# Minibinder design against a formylmethanofuran dehydrogenase subunit E domain-containing protein

The target was a formylmethanofuran dehydrogenase subunit E domain-containing protein from Euryarchaeota.

Target sequence: MEPIIIDDGRTLLKITIEEVAKLHEELIDGKPCICVSSSFRAAQLAFSKLWHEEIPKRDDMKIISALPTEGSQQTFKYILGERSKEDFRLELPEGTSVENLASHNHVFTFVRKRTNTSIQVRARPEIFPKEFFQQRKLVEYAIPREETKEEKEEFEKLEREVRDKFLTLPPGDLFISKIGEVVI

Starting binder sequence: GDEDLTAEQRWELLTLLHKIKRAYRHGRASDASLERWRRELEEALRRHPDSEIVQHAAQIFEKLIAQLREQQ

The two are predicted to dock like this:
């Protein structure tokens, strides 16, 4: 996995997906989770489209996310560093709750400030098996019952399948992207 | 019960539950995380003693602690 290269005003930072995954403390078979993988790959695509062959400057970007999970937020905050308080925010679809996420939460807007341009990066819904989000709710949020061993194993299989797609497929197979213009 | 929680309270408690359940599924947690979750659970139990979310999170936390002791 190629690192994200960022100019923080003093040096060039190489941000690896492994560094972000270690910060989040959620490795699945020694690999990043879905939310880290989705967010990191979305950022790679967005930075390529907004900065092309230029190295993005850390103070020249803003990130707006529809995905409220800790792994996704930690990914973007690690990319932004100290600027995350000013340059990162959540904009959640109406009715979003942590247990009821869907593919439409894997939507991210990246802004290049100096050109007033943006790109919206949306995960393609077919990346997720139809039962994925329902099974996630069952296994990770069911109350008061505990999931069975079989339910746990089936969800972990789906989880690895989706994660591996985000780590391995070409960006065009993962995301739909659309360039826009930001009005200040 | 849980019907008395605000949306923000419910979000926070479910996030705590999720973190503890994932640690239990993976069979590992740092000492720092365990201490933080213990304090958060104690506070949540005080504020919301009848919450099924909190009661379930506390139950899973005890299972996590027992699991980690067995690994030593």
């Amino acid at each position: 996995m190629e690192p994200i290269i960022i100019d923080d005003g003093r040096t060039l930072l190489k941000i690896t997906i492994e560094e972000v995954a270690k910060l989040h403390e959620e490795l699945i078979d020694g690999k990043p989770c879905i939310c880290v993988s989705s967010s990191f790959r979305a950022a790679q695509l967005a930075f390529s489209k907004l900065w092309h062959e230029e190295i993005p400057k850390r103070d020249d970007m803003k990130i707006i996310s529809a995905l409220p999970t800790e792994g996704s937020q930690q990914t973007f905050k690690y990319i932004l560093g100290e600027r995350s308080k000013e340059d990162f925010r959540l904009e959640l679809p109406e009715g979003t709750s942590v247990e009821n996420l869907a593919s439409h939460n894997h939507v991210f807007t990246f802004v290049r400030k100096r050109t007033n341009t943006s790109i919206q990066v949306r995960a393609r819904p077919e990346i997720f098996p139809k039962e994925f989000f329902q099974q996630r709710k069952l296994v990770e949020y069911a109350i008061p019952r505990e999931e069975t061993k079989e339910e746990k194993e089936e969800f972990e299989k789906l989880e690895r399948e989706v994660r591996d797609k985000f780590l391995t497929l070409p960006p065009g197979d993962l995301f739909i992207s659309k360039i826009g213009e930001v009005v200040i | 019960g849980d019907e008395d929680l605000t949306a923000e309270q419910r979000w926070e408690l479910l996030t705590l539950l999720h973190k503890i359940k994932r640690a239990y599924r993976h069979g590992r947690a740092s000492d720092a995380s365990l201490e933080r979750w213990r304090r958060e659970l104690e506070e949540a139990l005080r504020r919301h003693p009848d919450s099924e979310i909190v009661q379930h999170a506390a139950q899973i936390f005890e299972k996590l602690i027992a699991q980690l002791r067995e690994q030593q």

All structures and changes in binding described here were predicted by computation, and none was measured.

1. Leu17Tyr, in the binder's first helix, made predicted binding stronger. Leucine had rested against target Ile143. Tyrosine kept that contact, reached target Tyr141 and hydrogen-bonded to the backbone of target Ala142. A larger ring with a polar tip probably suited this mix of hydrophobic side chains and exposed backbone. The variant became the parent sequence.

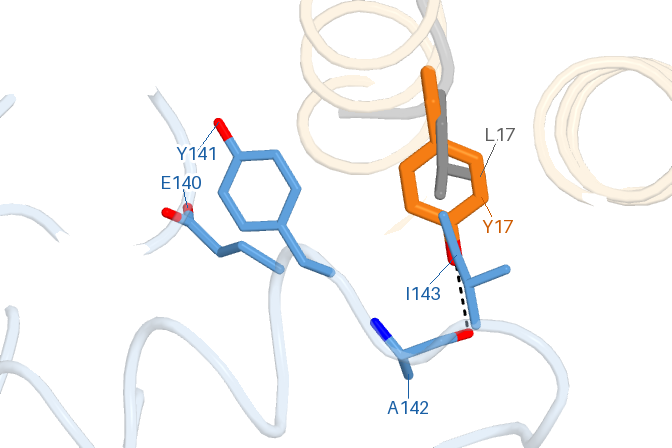
Leu17Tyr, with the old side chain in gray, the new one in orange, and target Glu140, Tyr141, Ala142 and Ile143 in blue. Dashes in these pictures mark polar contacts in a single prediction; the text goes by what most predictions agree on, which may be fewer bonds.

2. With Lys21Arg, a turn further along the helix, predicted affinity was far lower. Arginine retained lysine's salt bridge to target Glu147 and hydrogen bond to the target Val139 backbone, and added contacts with target Glu140 and Arg145. Binder Tyr17 lost its hydrogen bond, but the contacts did not clearly explain so large a drop. Lysine stayed.

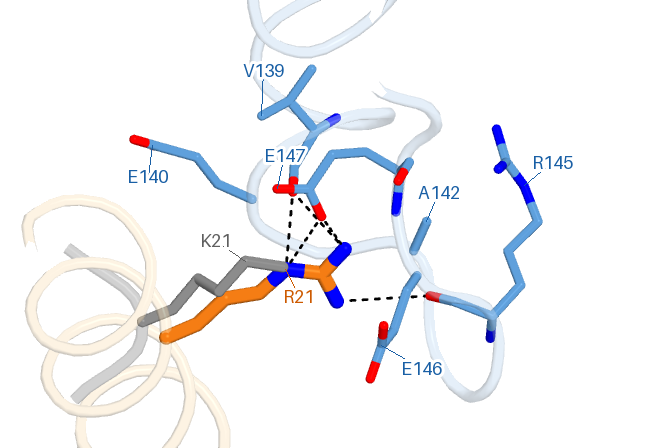
Lys21Arg beside target Val139, Glu140, Arg145 and Glu147.

3. Arg22Lys, also in the first helix, was predicted to be tolerated. Arginine had formed salt bridges with target Glu26, Glu140 and Glu159, whereas lysine paired only with Glu26. A positive charge near this acidic cluster may have mattered more than the full network. The substitution was not kept.

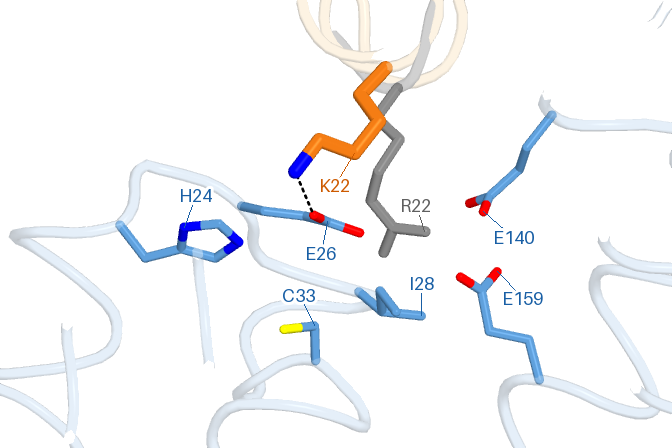
Arg22Lys with target Glu26, Glu140 and Glu159.

4. Leu14Phe, in the first helix, made predicted binding much weaker and was dropped. Leucine had sat against target Val98 and Tyr141. Phenylalanine also reached target Glu99 and Ile143, but binder Trp11 lost contact with target Thr96 and Ser97, and binder His56 lost a hydrogen bond to the target backbone. The ring may have been too bulky to let the rest of the interface settle.

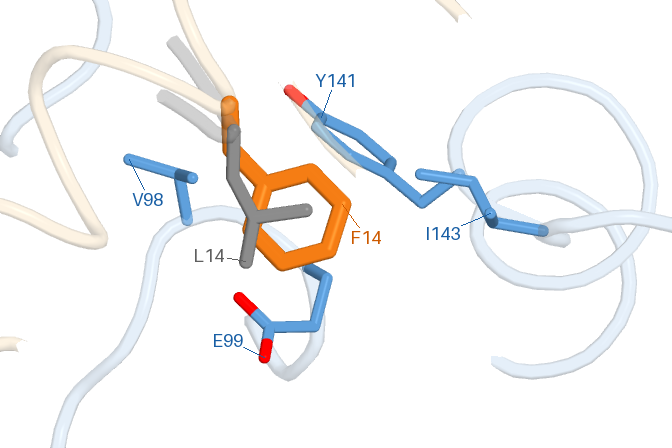
Leu14Phe among target Val98, Glu99, Tyr141 and Ile143.

5. Ile53Val, in the third helix, left predicted affinity about the same. Both side chains touched target Ile143, suggesting that isoleucine's extra carbon contributed little. The parent sequence kept isoleucine.

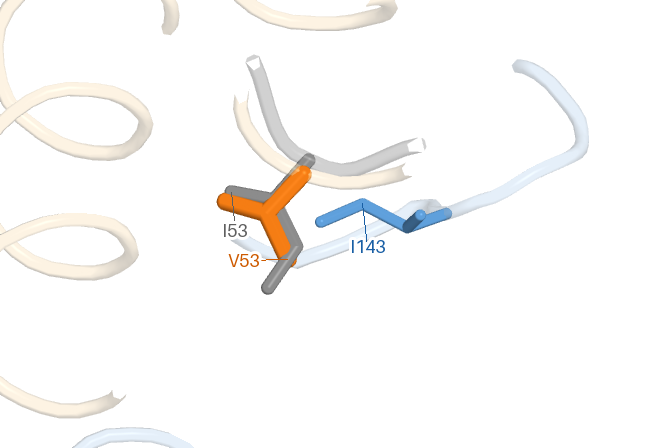
Ile53Val next to target Ile143.

6. Lys63Ser, further along the third helix, was predicted to be tolerated. The salt bridge to target Glu146 disappeared, and serine found no lasting partner. That ion pair appeared dispensable, as those exposed to water often are. Serine was not carried forward.

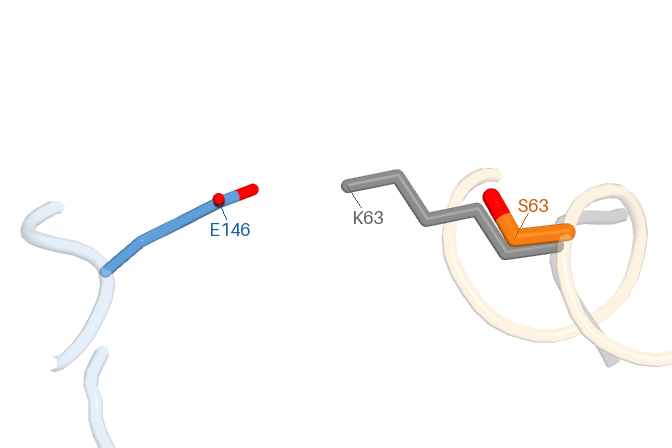
Lys63Ser and target Glu146.

7. This round combined Tyr17Ile and Arg25Lys in the first helix, and predicted binding was weaker. Isoleucine still touched target Tyr141 but gave up target Ile143 and the backbone hydrogen bond. Arginine had lain against target Phe155 and paired with target Glu140, Glu156 and Glu159, while lysine only grazed that area. Either loss could have been responsible, and neither substitution was kept.

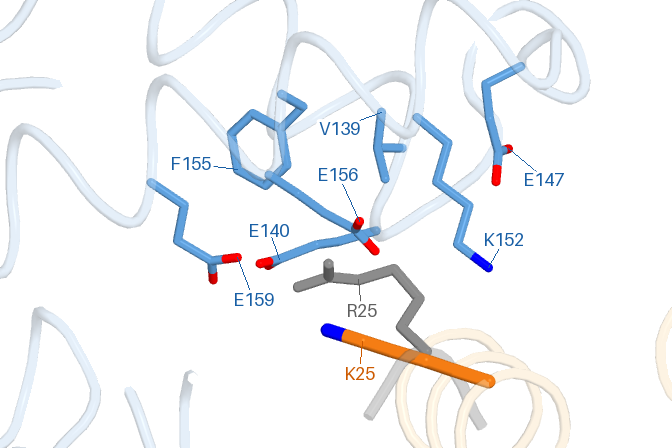
Arg25Lys with target Glu140, Phe155, Glu156 and Glu159.

8. His26Tyr in the first helix and His56Phe in the third were together predicted to be advantageous. Binder His26 had touched target Glu26, whereas tyrosine lay against target Ile28 and hydrogen-bonded to target Glu159. Phenylalanine traded histidine's hydrogen bond to the target Pro144 backbone for broad contact along the target loop from Ala142 to Glu146. Better surface coverage plausibly helped, though the credit could not be divided. Both entered the parent sequence.

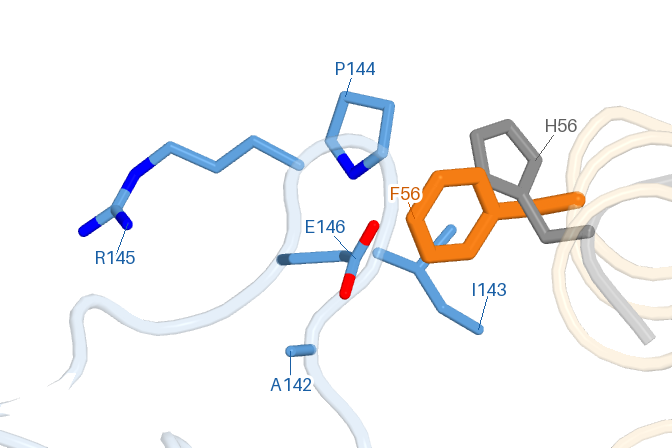
His56Phe beside target residues Ala142 to Glu146.

9. Predicted affinity was lower with Tyr24Ser in the first helix and Lys63Leu in the third, so the pair was discarded. Tyrosine had brushed target Glu146 and lysine had formed a salt bridge with it, but neither replacement held any contact. Round 6 suggested that the bridge was expendable, which pointed toward the lost ring or the added leucine, although the parent sequence had since changed.

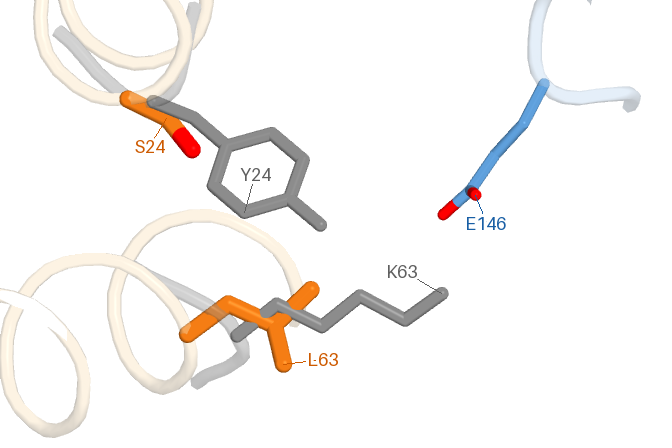
Lys63Leu and Tyr24Ser with target Glu146.

10. Lys21Arg, tried on the updated parent sequence, again gave far weaker predicted binding and was rejected. The salt bridge to target Glu147 survived, while contact with target Glu140 was lost. This modest change did not account for the size of the penalty.

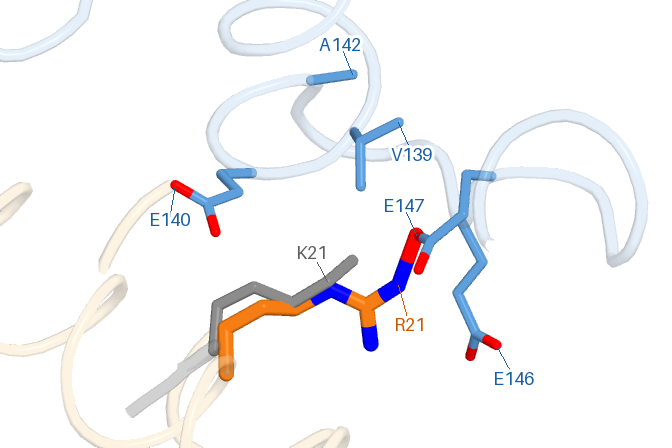
Lys21Arg near target Glu140 and Glu147.

11. Arg25Lys with Ser30Arg, in the loop after the first helix, was predicted to be damaging. Binder Arg30 formed a salt bridge with target Glu25, which serine had only skimmed. Binder Lys25 kept the bridge to target Glu140 but lost those to target Glu156 and Glu159. As in round 7, lysine's compact amine may have been unable to span these acids, though it was never tested alone. The parent sequence stood.

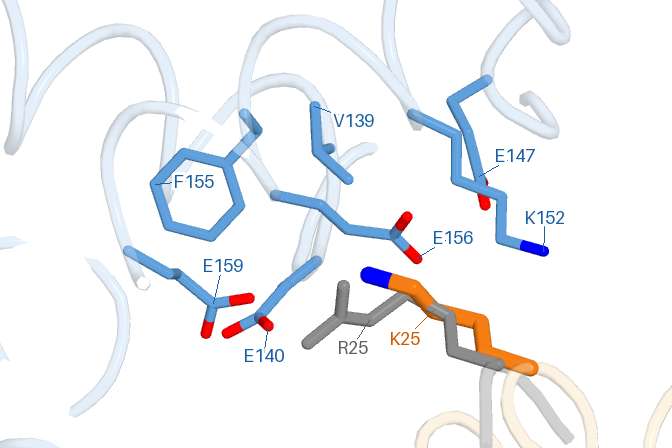
Arg25Lys among target Glu140, Lys152, Glu156 and Glu159.

12. Arg22Ala and Arg25Glu, both in the first helix, gave much lower predicted affinity. The arginines' salt bridges to target Glu26, Glu140, Glu156 and Glu159 all vanished. Alanine made only glancing contacts, and glutamate paired with target Lys152 but sat near the like charge of target Glu147. Making the binder more negative opposite so acidic a surface was the likely cause. Both arginines stayed.

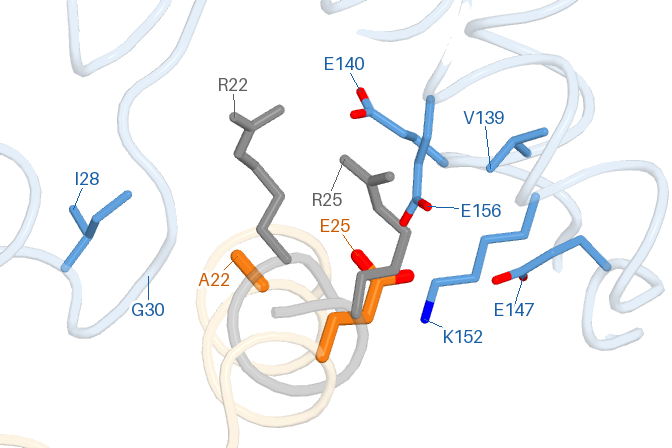
Arg25Glu and Arg22Ala with target Glu140, Glu147, Lys152 and Glu156.

13. Predicted binding hardly changed with Arg10Lys in the first helix and Phe56Trp in the third. Lysine lost arginine's salt bridge to target Glu99. Tryptophan covered much the same loop as phenylalanine, missing only target Ala142. The loop seemed to accept either ring, although opposing effects could have cancelled. Neither substitution was adopted.

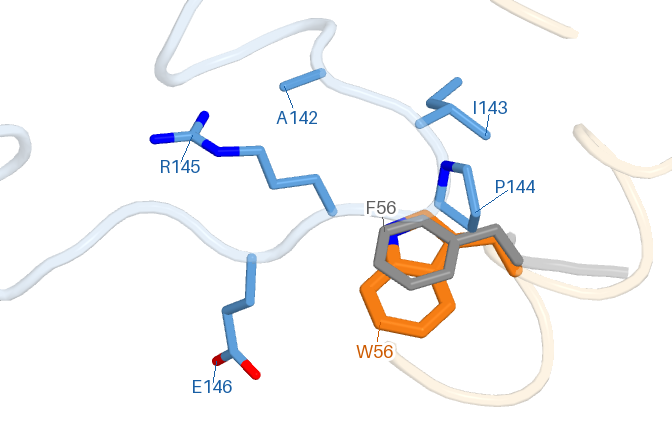
Phe56Trp alongside target residues Ala142 to Glu146.

14. His18Gln with Lys21Arg, both in the first helix, was predicted to be severely damaging and was set aside. Glutamine reproduced histidine's contacts with target Glu140 and Tyr141. Arginine kept the bridge to target Glu147 and added hydrogen bonds to the target backbone at Leu138, Val139, Ala142 and Arg145. These gains did not explain the result, but rounds 2 and 10 made arginine the likelier cause.

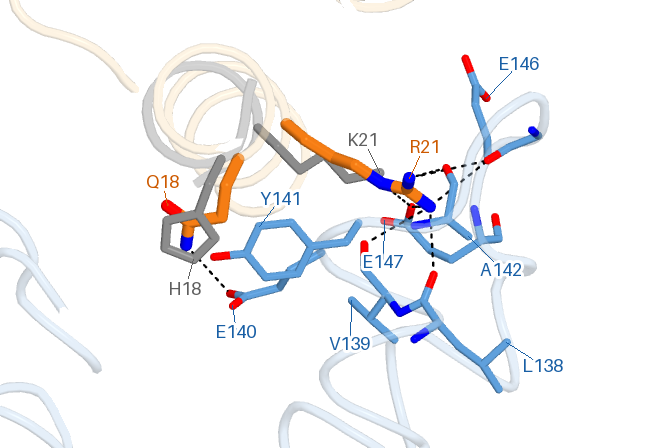
Lys21Arg and His18Gln with target Leu138 to Ala142, Arg145 and Glu147.

15. Ala32Arg, in the second helix, left predicted affinity essentially unchanged. Alanine had made no stable contact, and arginine formed a salt bridge with target Glu25. An ion pair at the rim may have barely repaid the cost of ordering a flexible side chain. Alanine remained.

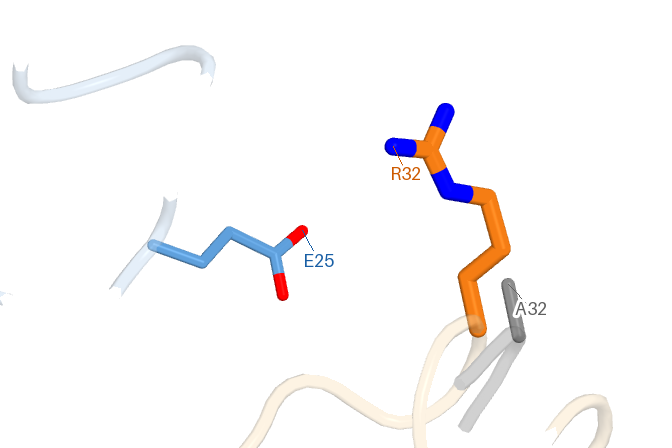
Ala32Arg beside target Glu25.

16. Trp11Arg and Lys21Tyr, both in the first helix, made predicted binding stronger and were carried forward. Tryptophan had nestled against target Pro68, Leu92 and Thr96 to Val98, whereas arginine scarcely reached Val98. Tyrosine replaced lysine's salt bridge to target Glu147 with a hydrogen bond and lay against both that residue and target Glu140. Binder Tyr17 also moved its hydrogen bond from the backbone of target Ala142 to that of Glu140. The new ring may have supplied the gain, but neither substitution was tested alone.

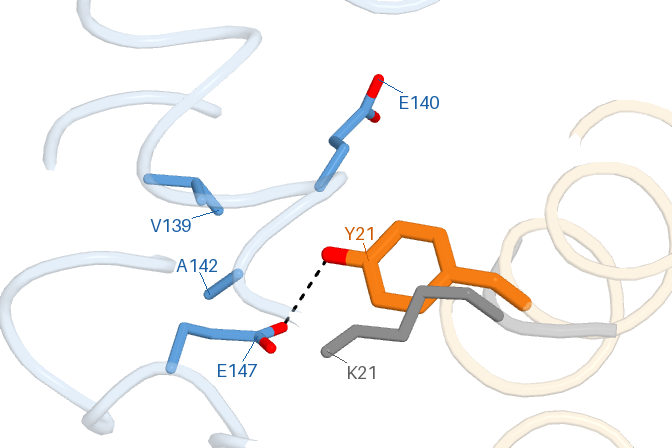
Lys21Tyr with target Val139, Glu140, Ala142 and Glu147.

The best design came from round 16 and carried Trp11Arg, Leu17Tyr, Lys21Tyr, His26Tyr and His56Phe. Its predicted binding was far stronger than that of the starting binder, and its interface was modelled with confidence.

Final binder sequence: GDEDLTAEQRRELLTLYHKIYRAYRYGRASDASLERWRRELEEALRRHPDSEIVQFAAQIFEKLIAQLREQQ

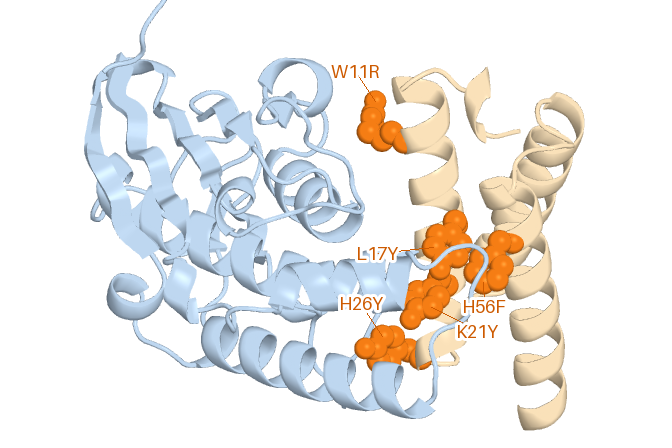
The final complex, with the target in pale blue, the binder in pale orange and the side chains that differ from the start as orange spheres.

The predictions favored a first helix that presented positive charge to the target's acidic cluster of Glu26, Glu140, Glu156 and Glu159. Binder position 22 accepted arginine or lysine, while every variant that replaced binder Arg25 fared worse, though always alongside another substitution. Peripheral salt bridges from binder positions 32 and 63 made little difference.

Around those charges, the predictions favored aromatic side chains: tyrosines able to make hydrogen bonds at binder positions 17, 21 and 26, and phenylalanine or perhaps tryptophan at 56 against the target's Ile143 loop. Only Tyr17 was shown to help on its own. Binder Leu14 and His18 covered target Tyr141, and either isoleucine or valine served at binder position 53.

The changes to avoid, by these predictions, were phenylalanine at binder position 14, arginine at 21, Tyr24Ser combined with Lys63Leu, and stripping the positive charge from 22 while reversing it at 25. Extra contacts alone were an unreliable guide to higher predicted affinity.